Biochemist: The target is a MoaB/Mog domain-containing protein from Pseudomonadota: MAVPKIGLIVVGDEILSGLRQDKHIPAVIERLTARGLHLSWVQMVGDDREFLTDTLRRSFASDHIVLSCGGIGGTPDDHTRQAAAQALGLPIVRHEGAVDLIRQRCEESGQPLDEFRLRMADFPAGASLIPNPYNRIAGFTVGQHHFVPGFPVMAWPMIEWVLDTLYPQFHHQELEYKKALLLFNTPEARITPVMEQLEAAYPDCRLYSLPSVGDNKMARHIELGVKARGGADKKEVVSQAFVELLKILETMQCKVELLV

The starting nanobody is: QVQLVESGGGMVQPGGSLRLSCAASGFTFSSNHMHWVRRAPGKGPEWVSTIFPNGGWTSYADSVEGRFTISRDNAKNTLYLQMNSLKPEDTALYYCAKNVYGPDDGTKAYWGQGTQVTVSS

Predicted structure:
Amino acid sequence: MAVPKIGLIVVGDEILSGLRQDKHIPAVIERLTARGLHLSWVQMVGDDREFLTDTLRRSFASDHIVLSCGGIGGTPDDHTRQAAAQALGLPIVRHEGAVDLIRQRCEESGQPLDEFRLRMADFPAGASLIPNPYNRIAGFTVGQHHFVPGFPVMAWPMIEWVLDTLYPQFHHQELEYKKALLLFNTPEARITPVMEQLEAAYPDCRLYSLPSVGDNKMARHIELGVKARGGADKKEVVSQAFVELLKILETMQCKVELLV
Amino acid sequence: QVQLVESGGGMVQPGGSLRLSCAASGFTFSSNHMHWVRRAPGKGPEWVSTIFPNGGWTSYADSVEGRFTISRDNAKNTLYLQMNSLKPEDTALYYCAKNVYGPDDGTKAYWGQGTQVTVSS
């Protein structure tokens, strides 16, 4: 079974203005990697409802798993609930389970159950809840899109819950296989045709080139490699493509050093 | 021109079943989320169910979950609603919709003309 592509949307003007440095991208990568999963794309968007709606229209048209951080609070700048509903052509509906959770929090904290707080239970029709152990103010799921708050203390445990509860079947189902070498004294332009040839011959593989200007310990070089992501059959395909890469580089009389 | 034409409504006794159909044209049906909406006498519209383009995700209002099943046939550009264990409170005009709510920054509601479902003893 193929693992869906996984995307991250980070919402907030404070990130785009530089008032806050984003911490979500590395934290999500870490949590995905720990589960044998891969982050395929990221979009950072501001608090502009129209732009966020267009972003979500595009992502809802895909079969991707999408994690969205931010924009689900109760302030005027929080548009994520409305943008998701608009992208799907759905009304916003008050979720009875979320109302119950907010009621419980209000009872525990001594705060009144007012309309401002109840609006945080308003979601696109058909949404299900993502539990928030920090303060009981739930995130929500529609299809394979999962919307959590922007605060790390809330967002990261909620994302872990999503990955562990809704997608355990995808954990460690795709591994990355790769083999690489260091290439010296060779410009990338000379290697590009080789990379194109091998990707055409081995469509399951990607070749990558990571140039380095060098330092006081190693001369200028290129890390040149073959990789594929998938099941165990990809290990042999990567090995075959790498052997062919080595043959071509030998014919070109390139100076190489293998990486283990 | 978006056209949505519902059919399959009628009168049934409580506990009965009906299957609604919606013929769609004028847009790429297989690329669109599709919805059922109903309007009971004296009430505003109520979202009933949604299905994603590939049929991979379906969702239902709490009032109908477990009793109604949405489906689609993308080859025939047709949306369906199987309604079982019908109750008097299910009495409504049922609409097929491409977008459920009306104008917002340029988005239009696209509903059919509706098909009447009446559940009475």

How does it sit?

Structural biologist: Every structure and outcome here comes from computation, not measurement. Numbering is sequential along each chain. The binder's His33, Phe52 and Trp57 cover a patch formed by target Phe60, Leu88, Val142 and Gly143. Binder His35, Val100, Tyr101 and framework Trp47 line the target stretch from Leu88 to Pro91. This design is our first reference.

Biochemist: What about serine in place of His35, in CDR1?

Structural biologist: The histidine hydrogen-bonds to the backbone of target Leu88 and rests against Leu90. This candidate ranks worse. No reliable pose emerges, but serine is probably too short to make those contacts.

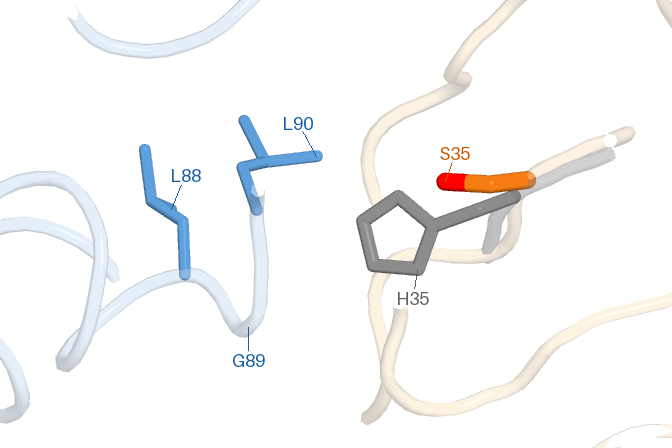
Serine in place of His35 near target Leu88, Gly89 and Leu90, with the old side chain gray, the new one orange and target residues blue. Here and below, any dashes link polar atoms that lie close in one sampled model; some don't hold up in repeat predictions, and the text doesn't count them.

Biochemist: And methionine in place of Val100, in CDR3?

Structural biologist: Valine touches target Pro91 and forms a backbone-to-backbone hydrogen bond with Gly89. The substitution is predicted to be tolerated, and the reference stays. Methionine keeps both contacts, and the bond needs no particular side chain.

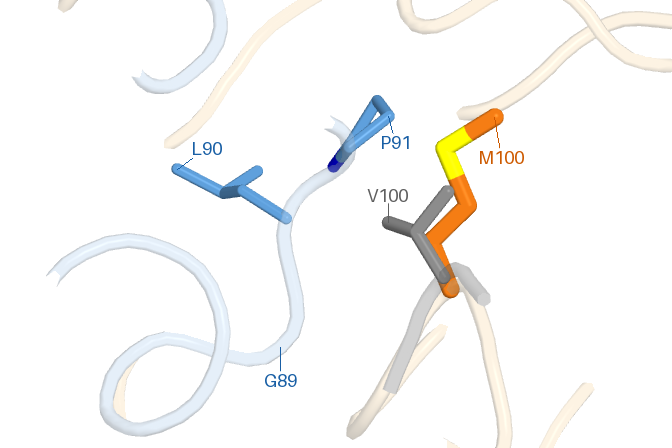
Methionine in place of Val100, beside target Gly89, Leu90 and Pro91.

Biochemist: Proline in place of His33, in CDR1?

Structural biologist: His33 lies against target Phe60 and Leu88. The candidate ranks better and becomes the reference. Proline keeps only Leu88, while binder Phe52 gains target Val142, and target Gly126 trades binder Trp47 and Ser59 for Trp57. A compact, nonpolar ring may suit the leucine and steady the loop.

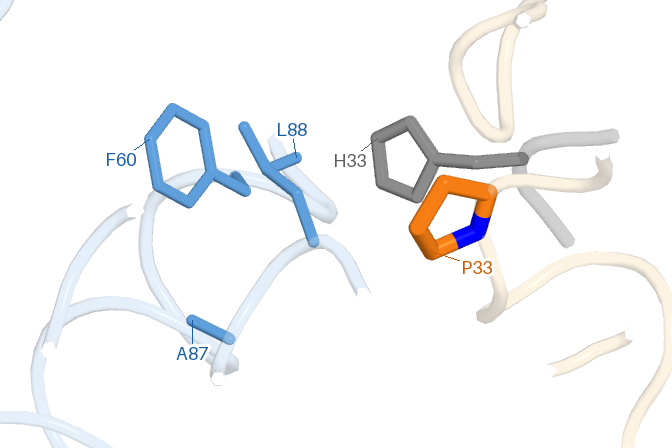
Proline in place of His33, with target Phe60, Ala87 and Leu88.

Biochemist: How does tyrosine in place of Asp105 fare?

Structural biologist: This CDR3 aspartate now hydrogen-bonds to target Gln86. Tyrosine gives a poorer predicted binder. It spreads over target Ala85, Gln86, Pro91 and Ile92, with hydrogen bonds to Gln86 and Ile92, while binder Val100 loses its packing against Gly89. The added contacts leave the decline largely unexplained.

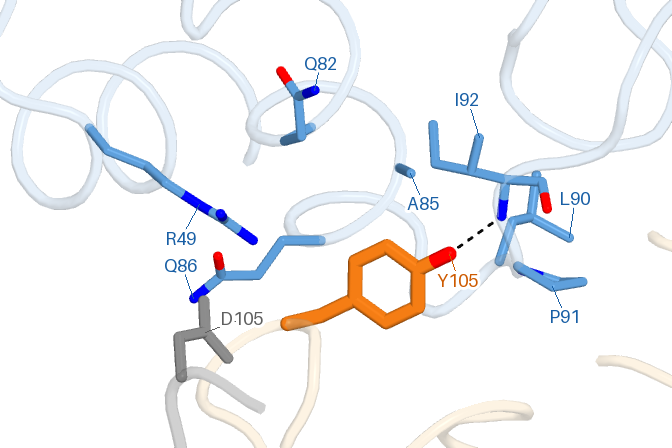
Tyrosine in place of Asp105, with the old binder overlaid on the new pose, near target Ala85, Gln86, Pro91 and Ile92.

Biochemist: Tryptophan in place of Phe52, with phenylalanine in place of Tyr101?

Structural biologist: Phe52, in CDR2, contacts target Phe60, Leu88, Val142 and Gly143, and Tyr101, in CDR3, meets Pro91. The pair ranks far worse and cannot be placed with confidence. Tryptophan may be too bulky, but either substitution could be responsible.

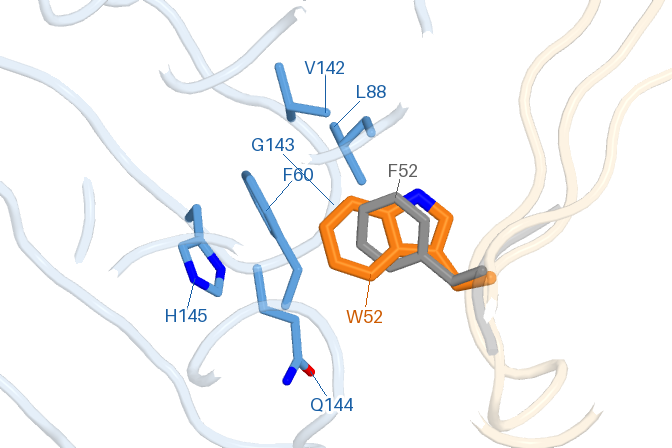
Tryptophan in place of Phe52, among target Phe60, Leu88, Val142 and Gly143.

Biochemist: Lysine in place of Asn54 and leucine in place of Asn99?

Structural biologist: Asn54 in CDR2 grazes target Ser62 and Asp63, while Asn99 in CDR3 sits against Gly89. The ranking hardly moves, so neither is kept. Lysine only brushes target Ala61 and Asp63, and leucine skims Gly89, suggesting that both positions are peripheral.

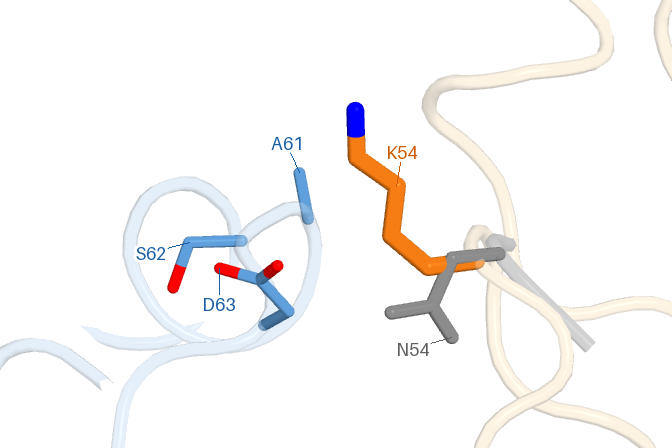
Lysine in place of Asn54, near target Ala61, Ser62 and Asp63.

Biochemist: What about asparagine in place of Phe52?

Structural biologist: That removes the ring lying on target Phe60, Leu88, Val142 and Gly143. The result is a better predicted binder and the new reference. Asn52 hydrogen-bonds to the backbone of target Phe60 and Ser62, binder Trp57 also bonds to the Phe60 backbone, and binder Pro53 meets Ala61. Some packing on target Leu90 is lost, but pairing with those backbone groups probably outweighs it.

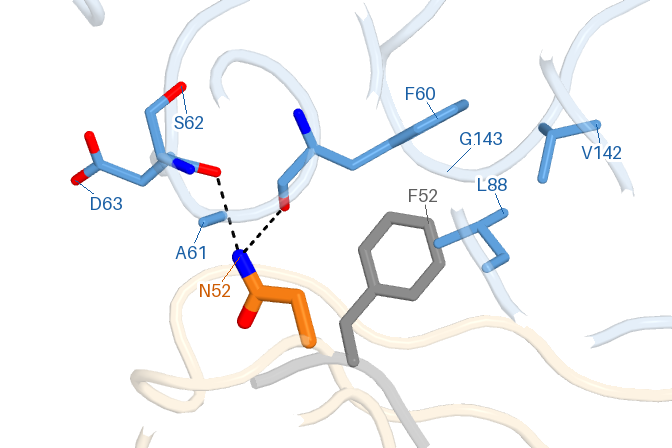
Asparagine in place of Phe52, with target Phe60, Ala61, Ser62 and Leu88.

Biochemist: Methionine in place of His35, plus lysine in place of Gly102?

Structural biologist: His35 still holds the target's Leu88 backbone and touches Leu90, whereas Gly102 in CDR3 has no consistent partner. This is predicted to be severely damaging. Methionine keeps Leu90 but loses the hydrogen bond, and lysine finds no stable contact. Gains elsewhere, including a bond from binder Tyr101 to target Arg49, do not compensate. Given the serine result, the lost histidine is the likelier cause, though it is not isolated here.

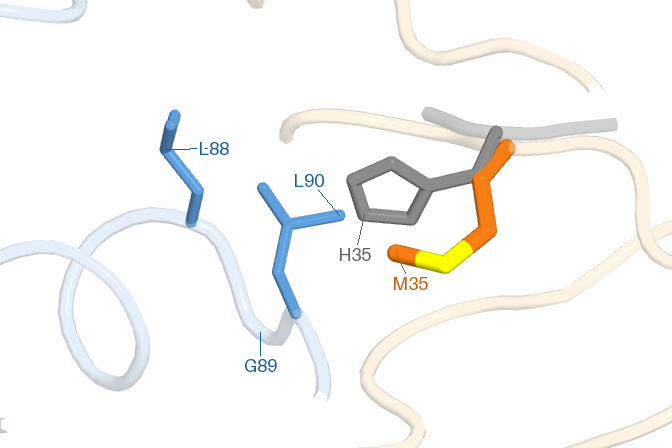
Methionine in place of His35, beside target Leu88, Gly89 and Leu90.

Biochemist: Phenylalanine in place of both Trp57 and Tyr101?

Structural biologist: Trp57, in CDR2, bonds to the target's Phe60 backbone and covers Phe60, Leu88, Gly143 and Gln144. Tyr101 now only grazes target Pro91. The candidate ranks far worse. Phe57 contacts just Val142 and Gly143, while Phe101 settles against Pro91. Losing the indole's breadth and hydrogen-bond donor is a plausible cause, although Phe101 may contribute.

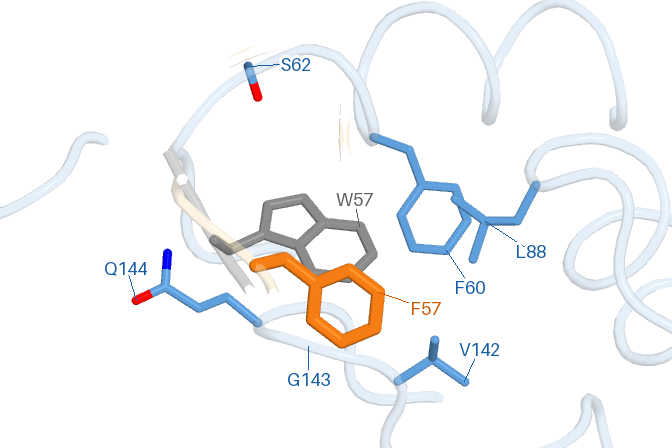
Phenylalanine in place of Trp57, near target Phe60, Leu88, Val142 and Gly143.

Biochemist: Tyrosine in place of Pro33, with glycine in place of Tyr101?

Structural biologist: Pro33 rests on target Leu88, and Tyr101 has its light contact with Pro91. The candidate ranks about level with the reference, which stays. The pose shifts, with Tyr33 reaching target Phe60 and Leu88 and Gly101 brushing Gly89. Binder Asn52 loses both hydrogen bonds while Ser59 gains one to the target's Gly126 backbone, so gains and losses may cancel.

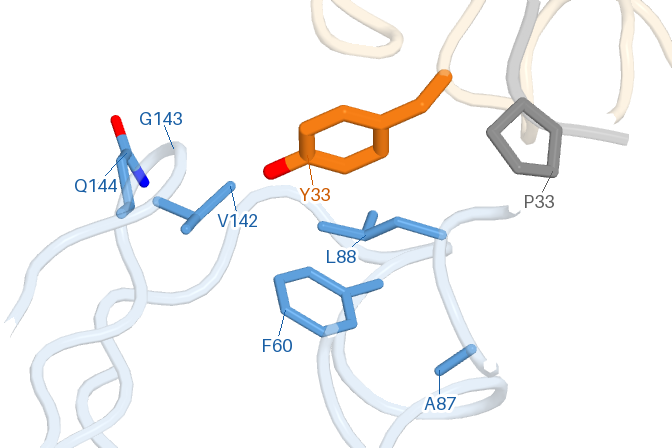
Tyrosine in place of Pro33, with target Phe60, Leu88 and Val142.

Biochemist: And glycine in place of Pro33?

Structural biologist: That removes the ring touching target Leu88. It makes a far poorer predicted binder, with no dependable pose. Histidine, proline and tyrosine all offer the leucine a side chain, whereas glycine has none and may also loosen the loop.

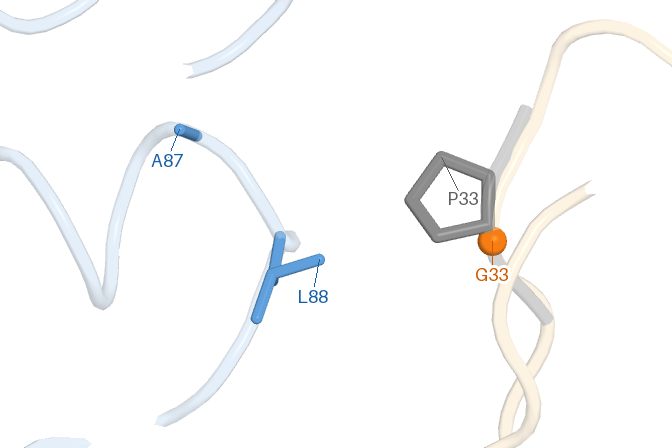
Glycine in place of Pro33, beside target Ala87 and Leu88.

Biochemist: Methionine in place of Val100, together with isoleucine in place of Tyr101?

Structural biologist: Val100 pairs with the target's Gly89 backbone and contacts Pro91, which Tyr101 scarcely reaches. This candidate ranks better, and both substitutions enter the reference. Met100 preserves valine's contacts, while Ile101 nestles against target Leu90 and Pro91. Methionine alone is neutral in the starting design, so isoleucine's fit to this nonpolar stretch is the likelier source of the gain.

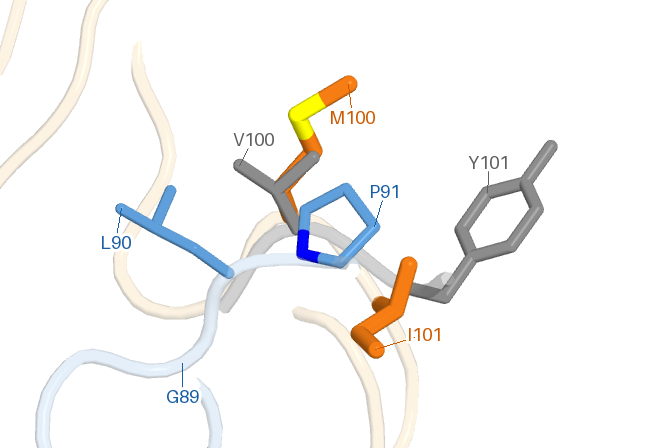
Methionine in place of Val100 and isoleucine in place of Tyr101, along target Gly89, Leu90 and Pro91.

Biochemist: Serine in place of Asp104, in CDR3?

Structural biologist: The aspartate forms a salt bridge with target Arg49. Serine is predicted to be tolerated, leaving the reference unchanged. It makes only glancing contact with the arginine, so the bridge seems to add little, perhaps because water competes for both charges.

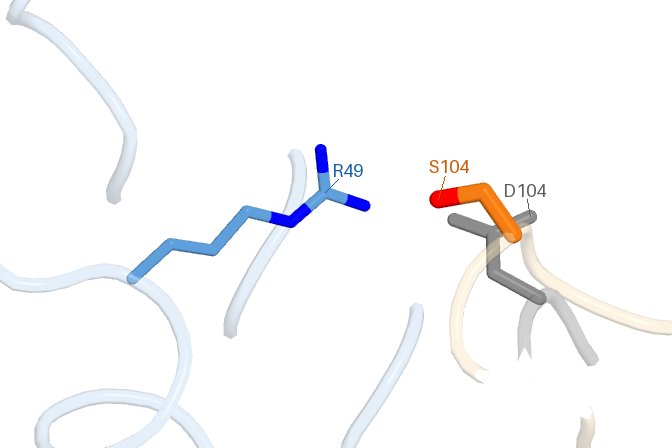
Serine in place of Asp104, near target Arg49.

Biochemist: What does phenylalanine in place of Pro53 do?

Structural biologist: This CDR2 proline leans on target Ala61. The substitution is predicted to be damaging. Phenylalanine touches Ala61 and Ser62, but binder Asn52 and Trp57 lose their hydrogen bonds to the target backbone. The larger ring probably displaces the loop.

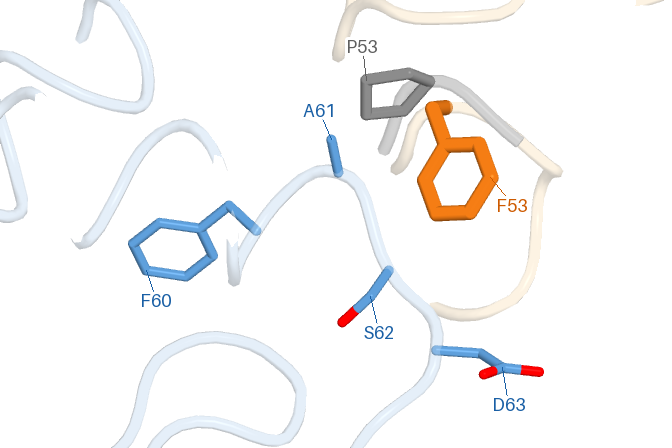
Phenylalanine in place of Pro53, with target Phe60, Ala61, Ser62 and Asp63.

Biochemist: Threonine in place of Trp57?

Structural biologist: Tryptophan spans target Phe60, Leu88, Gly143 and Gln144 and bonds to the Phe60 backbone. The candidate ranks far worse. Threonine reaches only Gly143, and this single substitution supports the idea that the indole's size and hydrogen bond matter.

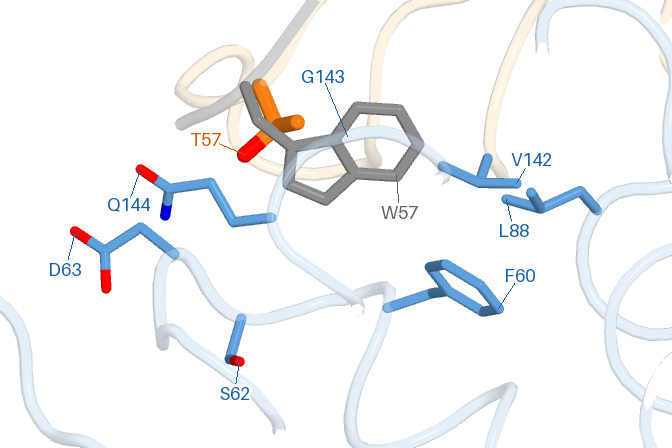
Threonine in place of Trp57, among target Phe60, Leu88, Gly143 and Gln144.

Biochemist: Which design is best overall?

Structural biologist: The one carrying Pro33, Asn52, Met100 and Ile101. It ranks far better than the start, and its interface is predicted with confidence. Its sequence is: QVQLVESGGGMVQPGGSLRLSCAASGFTFSSNPMHWVRRAPGKGPEWVSTINPNGGWTSYADSVEGRFTISRDNAKNTLYLQMNSLKPEDTALYYCAKNMIGPDDGTKAYWGQGTQVTVSS

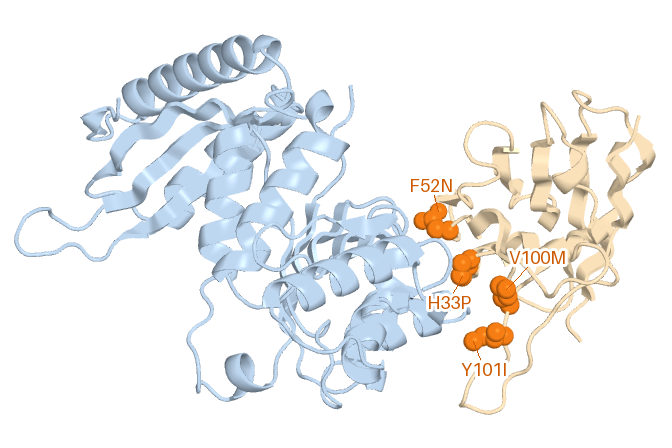
The whole final complex, with the target pale blue, the binder pale orange and side chains that differ from the start as orange spheres.

Biochemist: So what does this target want from a binder?

Structural biologist: The predictions favor hydrogen bonds to the target's backbone, surrounded by nonpolar packing. Binder His35 bonds to Leu88, Asn52 to Phe60 and Ser62, and the broad Trp57 to Phe60. The main chain at binder position 100 bonds to Gly89 with either valine or methionine. For packing, they favor proline at 33 against target Leu88, proline at 53 against Ala61, and probably isoleucine at 101 against Leu90 and Pro91.

They disfavor glycine at binder position 33, replacing His35 or Trp57, and aromatic rings at 52, 53 or 105. The salt bridge to target Arg49 appears dispensable, and extra contacts alone do not ensure a better predicted binder.